Designing a nanobody against an Actinomycetota thioredoxin

An exposed tryptophan, a methionine, a lysine and stretches of open backbone make up this site on thioredoxin from Actinomycetota. A binder has to cover the greasy surfaces while finding partners for the polar groups among them. All structures and binding effects here are computed, and none is measured.

Target: MAGNIVSCPSCHAKNRVPSSSSGKPTCAKCHADLPWLVDATDGDFSAAIDTSRLVLVDLWAPWCGPCKMVAPILEKLSKDFAGALKVVKVDVDQSPMTAQRYSASSIPMLLFVRDGDVIDRVVGAQPEHVLRAAIEQQLA

Starting nanobody: EVQLVESGGGLVQAGGSLRLSCAASGSISGINAMGWYRQAPGKQRVVVASITSGGITKYSNSVKGRFTISRDNAKNTVYLQMNSLKPEDTAVYYCWLESTPLIAYWGQGTQVTVSS

A model of the two together, with the target as the first chain:
Amino acid sequence: MAGNIVSCPSCHAKNRVPSSSSGKPTCAKCHADLPWLVDATDGDFSAAIDTSRLVLVDLWAPWCGPCKMVAPILEKLSKDFAGALKVVKVDVDQSPMTAQRYSASSIPMLLFVRDGDVIDRVVGAQPEHVLRAAIEQQLA
Amino acid sequence: EVQLVESGGGLVQAGGSLRLSCAASGSISGINAMGWYRQAPGKQRVVVASITSGGITKYSNSVKGRFTISRDNAKNTVYLQMNSLKPEDTAVYYCWLESTPLIAYWGQGTQVTVSS
Repeated sequence: MAGNIVSCPSCHAKNRVPSSSSGKPTCAKCHADLPWLVDATDGDFSAAIDTSRLVLVDLWAPWCGPCKMVAPILEKLSKDFAGALKVVKVDVDQSPMTAQRYSASSIPMLLFVRDGDVIDRVVGAQPEHVLRAAIEQQLA
Repeated sequence: EVQLVESGGGLVQAGGSLRLSCAASGSISGINAMGWYRQAPGKQRVVVASITSGGITKYSNSVKGRFTISRDNAKNTVYLQMNSLKPEDTAVYYCWLESTPLIAYWGQGTQVTVSS
């Protein structure tokens, strides 16, 4: 199974985190929750958002300067909200069907998804404190 | 270090045109890409257009067919020709540059105001 290698925030052990799963990723050594941040395409997007965790979808493109401002923020938030948040990154050039589905005419676009439904939409590069507050509100 | 200076903004009537310029200066080791993004009043920063060192252009869907990005490699300058301007194009337009090894630089911005 393809996936990302992440360091456990508690014990620093390296773990492979799957692109999709019915559960949530936990550290094989110490069982701490792991950051869950994955890339998805048109072929696996539906599976990537099929989770009981809050999903933050990042619709981006490699040529998008402001998208590069958001990327490190999302990595930090995936660590800070490990166990509660999944981040799904979608390159709109590689995934035109997903981009069309959500009318991603302006990027970056962030979607909050719960149980497969978009519950909020944010357009443009937001500062970390705004995204953090939005996540906290959705998890309350 | 690298400095980016935008020019060419201003007030224009809907349907009009403007040409933005962005000149890069300083210690530039190499340019991978240059481009433009904008921030409209009360909104956040979204991409407008980019051009690679090899001349490959990309545009956001909201500006395709109306805006043209180009560059002058000898002057390390990127241009944005903005035609058929709409009030929705009102924003501060920022230049950005990605250098080798993948370091990004951002300009101070130039105001474009499109009146109806």

Numbering is sequential along each chain. The nanobody's framework supplies much of the starting interface: R45 and V47 form backbone hydrogen bonds with target A125 and I107, respectively, while Y37 and W106 cover target M69. Mutations are always in the binder.

Round 1. K58Q+W96P replaces a CDR2 lysine that lies against target W63 and pairs with target D93, and a CDR3 tryptophan resting on target G65. The variant is predicted to be a far worse binder than the start. It has no reliable pose, perhaps because proline distorts the backbone or the salt bridge is missed.

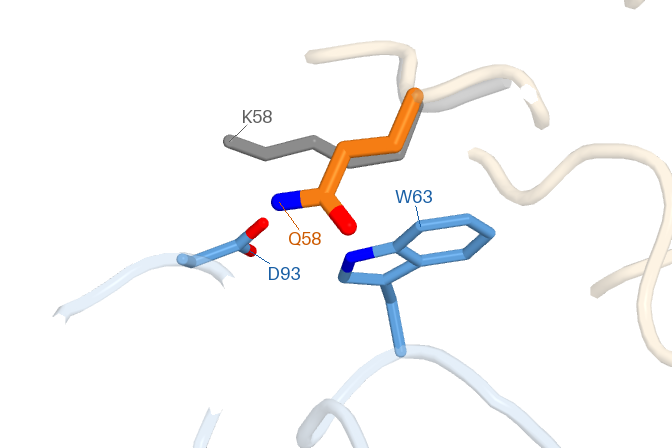
K58Q on the earlier pose near target W63 and D93, with the old side chain gray, the new orange and target residues blue. Here and below, any dashes link polar atoms that lie close in one sampled model; a bond that most other predictions lack is treated as absent in the text.

Round 2. K58L+Y59K removes the same lysine and puts a charge in place of Y59, which grazes target W63. The pair is predicted to leave a much poorer binder. No dependable pose emerges, so a neighboring lysine apparently cannot make up for what is removed.

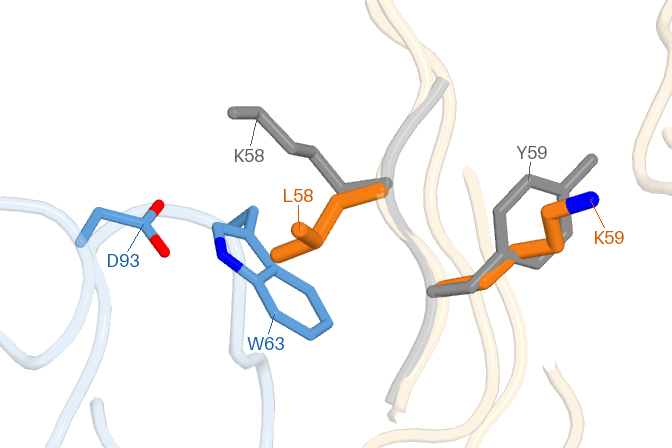
K58L+Y59K on the earlier pose, with target W63 and D93.

Round 3. S50R+Y59M changes two CDR2 residues, one against target W63 and one just reaching it. Set against the start, its computed binding is far inferior. Its placement is uncertain, and arginine may be too large for the serine's space.

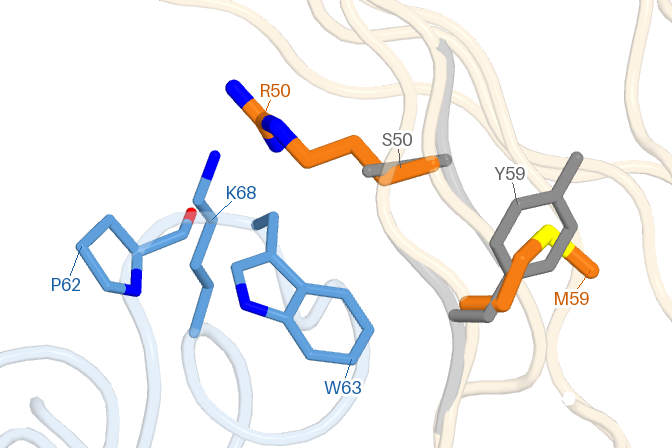
S50R+Y59M on the earlier pose, with target P62, W63 and K68.

Round 4. E98F+A104L replaces the CDR3 salt-bridge partner of target K68 and an alanine without steady contact. The target is expected to be bound far more weakly. No clear pose results. Losing the charge pair is a plausible cause, though neither mutation is isolated.

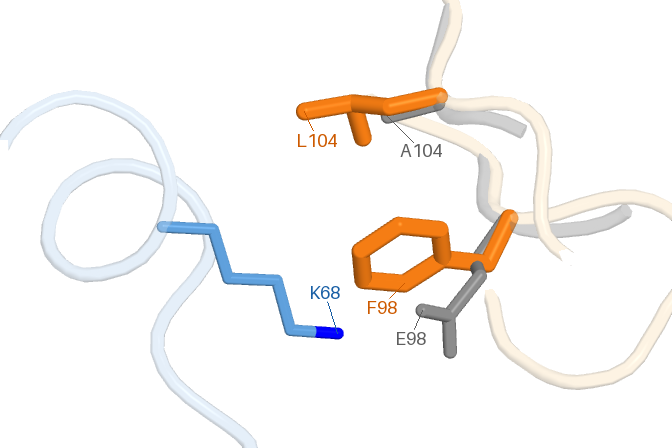
E98F+A104L on the earlier pose, with target K68.

Round 5. Y59I+W96Y alters the light touch on target W63 and the ring over target G65. With both applied, predicted binding is reduced. The pose is unresolved, but both replacements are smaller and may cover less surface.

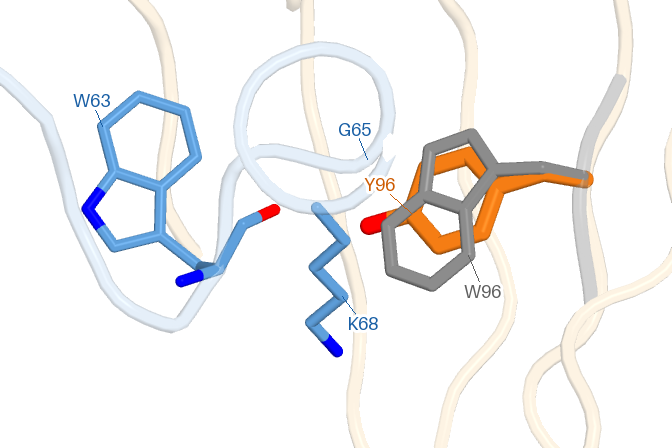
W96Y on the earlier pose, with target W63, G65 and K68.

Round 6. S50T+A104L adds a methyl group beside target W63 and lengthens the alanine that lacks a steady partner. The variant is a better binder in the prediction and becomes the current lead. T50 keeps the contact with target W63 and hydrogen-bonds to its backbone, while L104 brushes target K68. Either gain could be responsible.

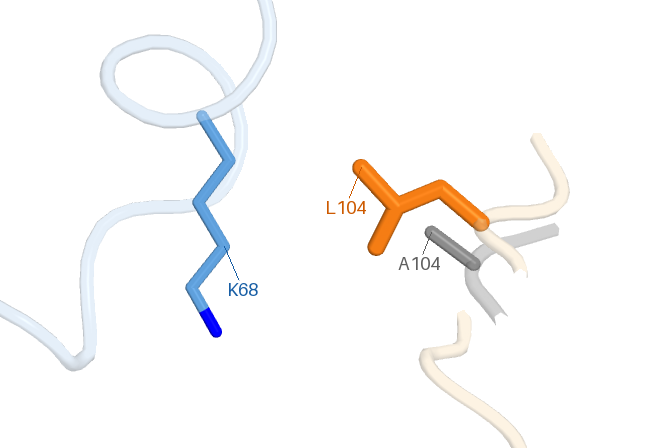
A104L beside target K68.

Round 7. T50Q+K58Y replaces that hydrogen-bonding threonine and K58, which in this lead contacts only target W63. Against the current lead, this is predicted to give a much poorer binder. There is no trustworthy pose, possibly because bulkier groups crowd the target tryptophan.

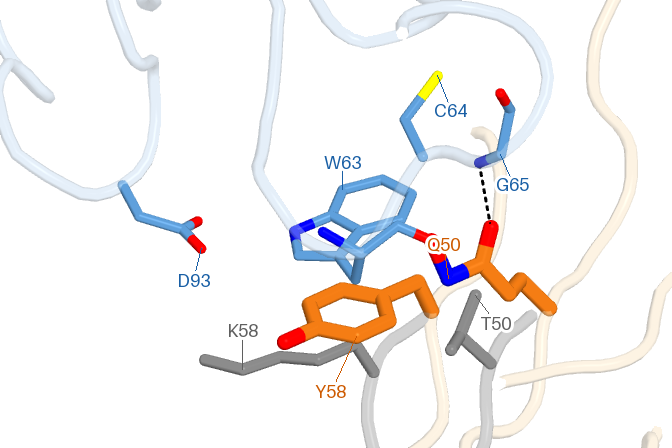
T50Q+K58Y with target W63, C64, G65 and D93.

Round 8. Y59F+T100S takes the hydroxyl from the ring skimming target W63 and trims a CDR3 residue with no lasting contact. Computed binding is superior, and this becomes the current lead. F59 still only skims the tryptophan and S100 finds no partner, so the contacts do not explain the gain.

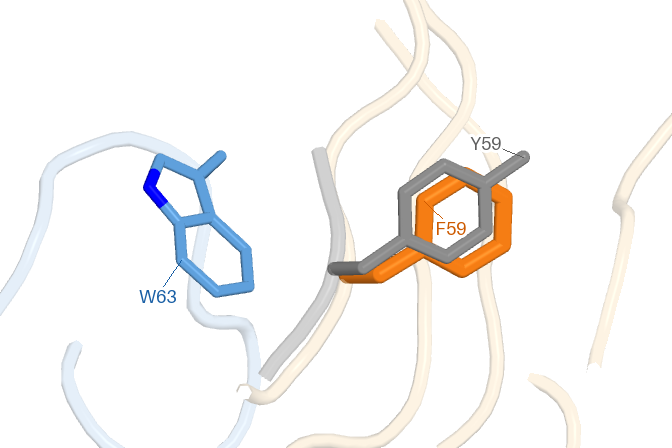
Y59F beside target W63.

Round 9. F59V+W96Y shrinks the residues at the edge of target W63 and over target G65. The target is expected to be bound far less well. V59 retains a faint contact, and Y96 stays on target G65 while hydrogen-bonding to the backbone there and at target W63. New hydrogen bonds must repay the cost of displacing water, and these may not offset the lost aromatic surface.

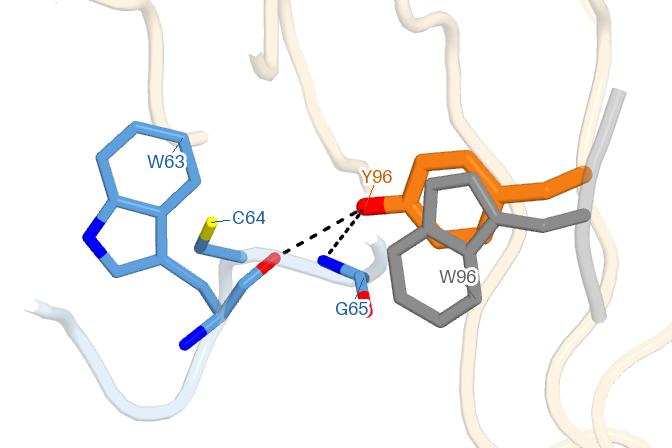
W96Y with target W63, C64 and G65.

Round 10. T50H+W96L exchanges the threonine bonded to target W63 and the tryptophan on target G65. Modelled binding is sharply reduced, with no settled pose. Histidine may fit the threonine's space badly, and leucine lacks tryptophan's broad face.

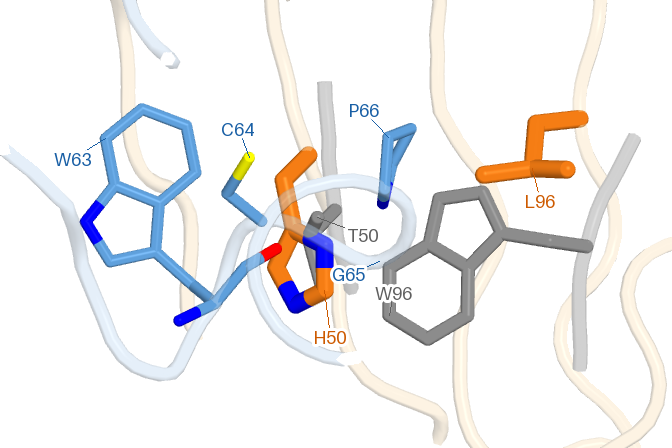
T50H+W96L with target W63, C64, G65 and P66.

Round 11. S99D+P101S changes two CDR3 residues that make no steady target contact. The variant is predicted to be a better binder and becomes the current lead. Neither new residue engages the target, but binder W96 now also lies against target W63. The loop may have relaxed in a way that seats W96 better.

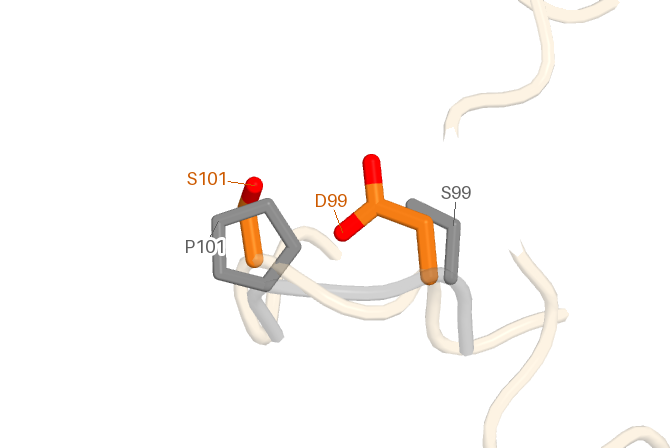
S99D+P101S, with no target residue close enough to draw.

Round 12. W96Y+L104F replaces the tryptophan spanning target W63 and G65, and the leucine now nestled against target K68 and M69. This is predicted to leave a much poorer binder. Y96 trades packing against target W63 for a backbone hydrogen bond, and F104 loses target M69. Binder R45 and E98 also lose some contact with target A125 and K68, although binder N61 gains target S105. The new rings may shift how the whole face sits.

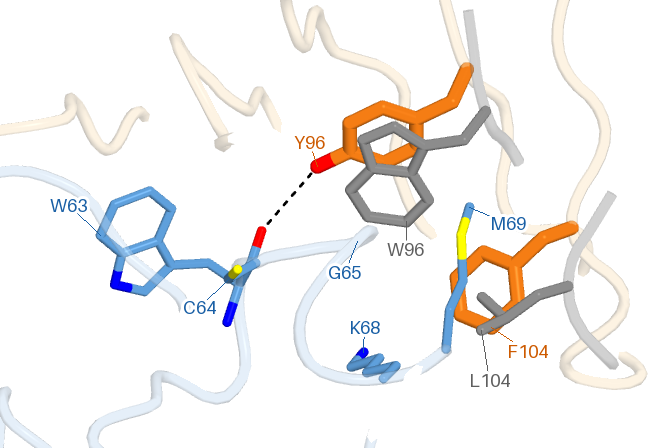
W96Y+L104F with target W63, C64, G65, K68 and M69.

Round 13. T50K+K58V changes both CDR2 residues that press against target W63. Its computed binding is far inferior to the current lead's. Neither replacement holds a contact and the nanobody docks differently, suggesting that the original pair helps set its orientation.

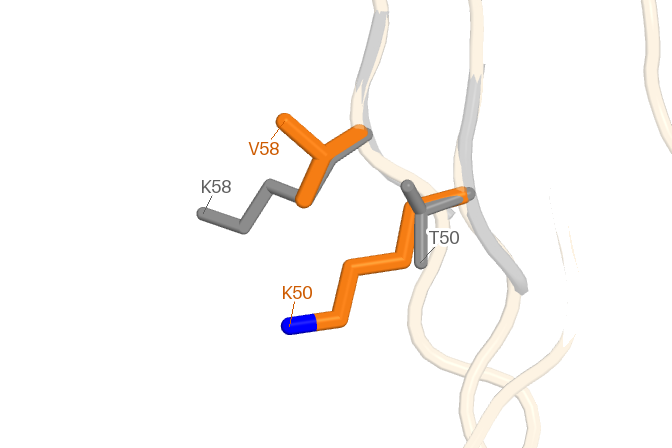
T50K+K58V with the old binder laid onto the new pose and no target residue close enough to draw.

Round 14. K58R+F59P keeps a positive charge against target W63 and swaps the ring grazing it for proline. The target is expected to be bound far more weakly. No reliable pose is found. Proline may disturb the local backbone, though arginine could also contribute.

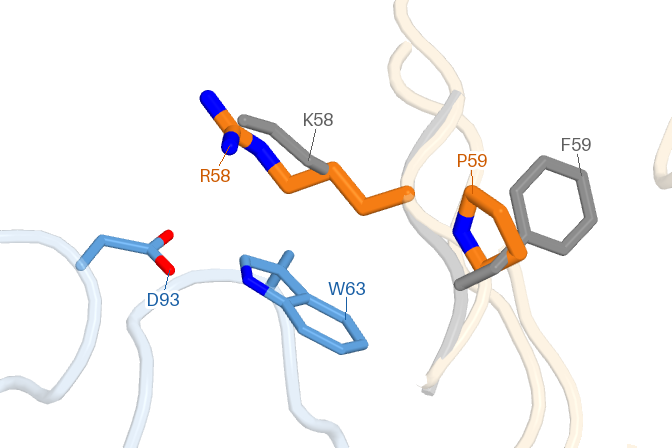
K58R+F59P on the earlier pose, with target W63 and D93.

Round 15. F59L+L104F removes the ring bordering target W63 and introduces one where leucine meets target K68 and M69. Predicted binding is greatly reduced. L59 keeps a marginal contact, but F104 again misses target M69, and binder W96 and E98 lose their packing against target W63 and K68, respectively. As in round 12, a rigid ring may fit less well than branched leucine.

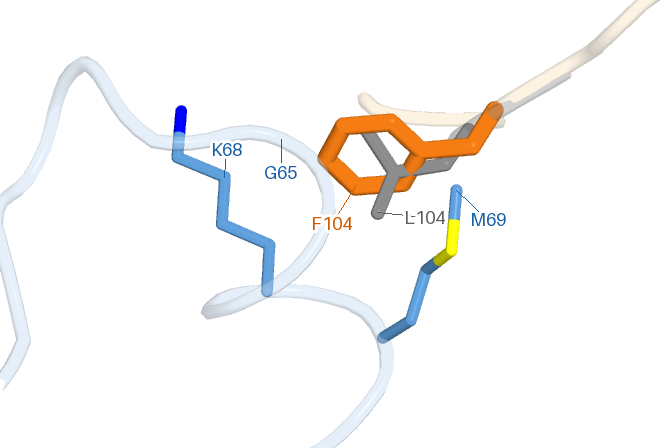
L104F with target G65, K68 and M69.

Round 16. T50S+F59Y restores two starting residues, at positions that bond to and lightly touch target W63. The variant is modelled as a worse binder than the current lead. Both positions keep their contacts, but binder R45 loses a hydrogen bond to target A125 and binder V46 leaves target I107. Since serine makes the same hydrogen bond here, any advantage of threonine may lie in its shape.

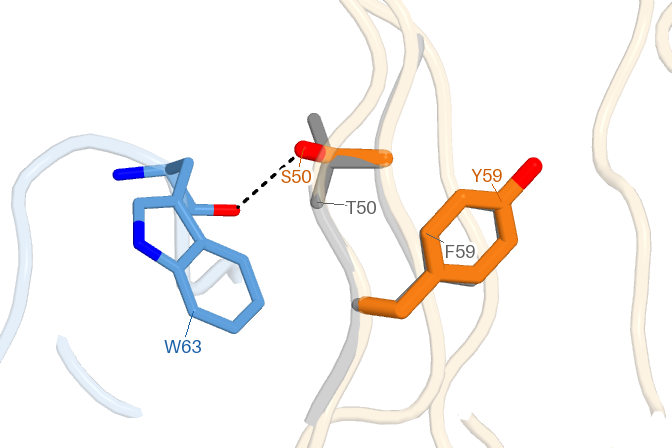
T50S+F59Y beside target W63.

Round 17. F59Y+L104A returns the hydroxyl near target W63 and shortens the leucine covering target K68 and M69. The pair is predicted to give a much poorer binder, and its pose is uncertain. Round 16 shares F59Y and suffers less, which hints that the lost leucine matters.

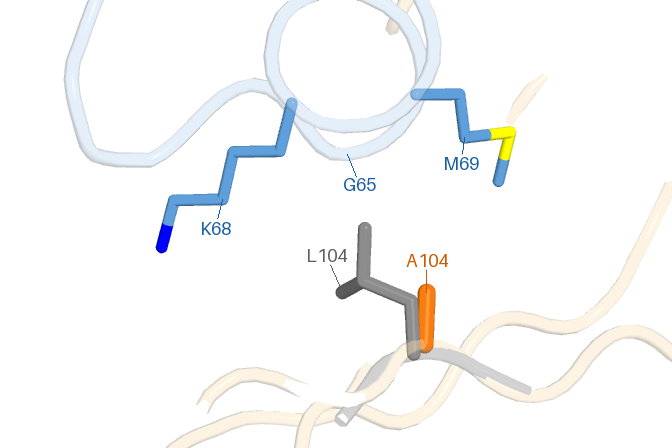
L104A on the earlier pose, with target G65, K68 and M69.

Round 18. F59W+W96Q enlarges the ring at the fringe of target W63 and puts an amide in place of the tryptophan on target W63 and G65. Computed binding is far inferior, without a convincing pose. A tryptophan at 59 apparently cannot stand in for the one at 96.

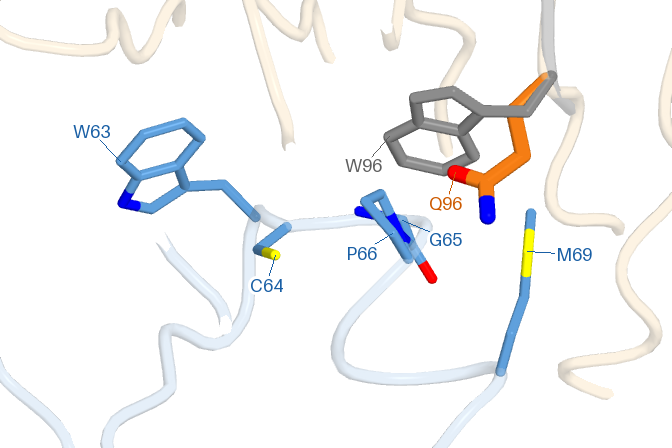
W96Q on the earlier pose, with target W63, C64, G65, P66 and M69.

The best design is the lead from round 11, carrying S50T+Y59F+S99D+T100S+P101S+A104L. It is predicted to bind far better than the start, with a confidently modelled interface.

Final nanobody: EVQLVESGGGLVQAGGSLRLSCAASGSISGINAMGWYRQAPGKQRVVVATITSGGITKFSNSVKGRFTISRDNAKNTVYLQMNSLKPEDTAVYYCWLEDSSLILYWGQGTQVTVSS

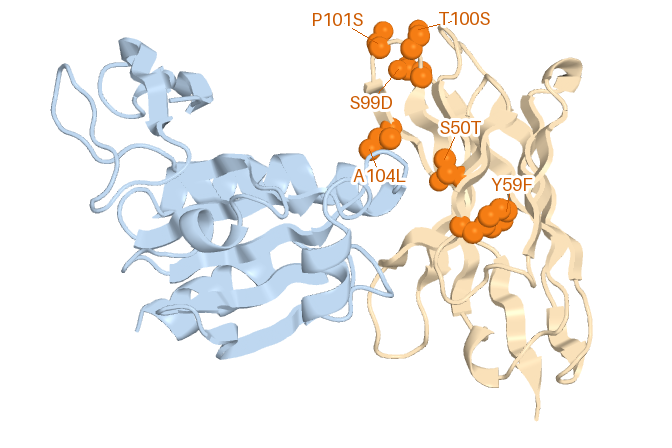
The final complex, with the target pale blue, the binder pale orange and side chains that differ from the start as orange spheres.

The predictions favor a binder that pairs with the target's open backbone and covers the greasy surface nearby. Framework R45 and V47 supply the backbone bonds, with Y37, Q44, V46 and W106 packed around them, though none of these is varied. Around target W63, the favored binder residues are a small, hydroxyl-bearing T50, a long K58, a peripheral F59 and a broad aromatic W96. Along the target helix, acidic E98 pairs with target K68, and aliphatic L104 covers target K68 and M69. CDR3 positions 99 to 101 are worth varying even without direct contact.

The predictions disfavor variants with large residues at 50, phenylalanine or alanine at 104, proline at 59, or replacements for K58, W96 or E98, even when new hydrogen bonds appear. Because every round pairs two mutations, each single-position preference remains an inference.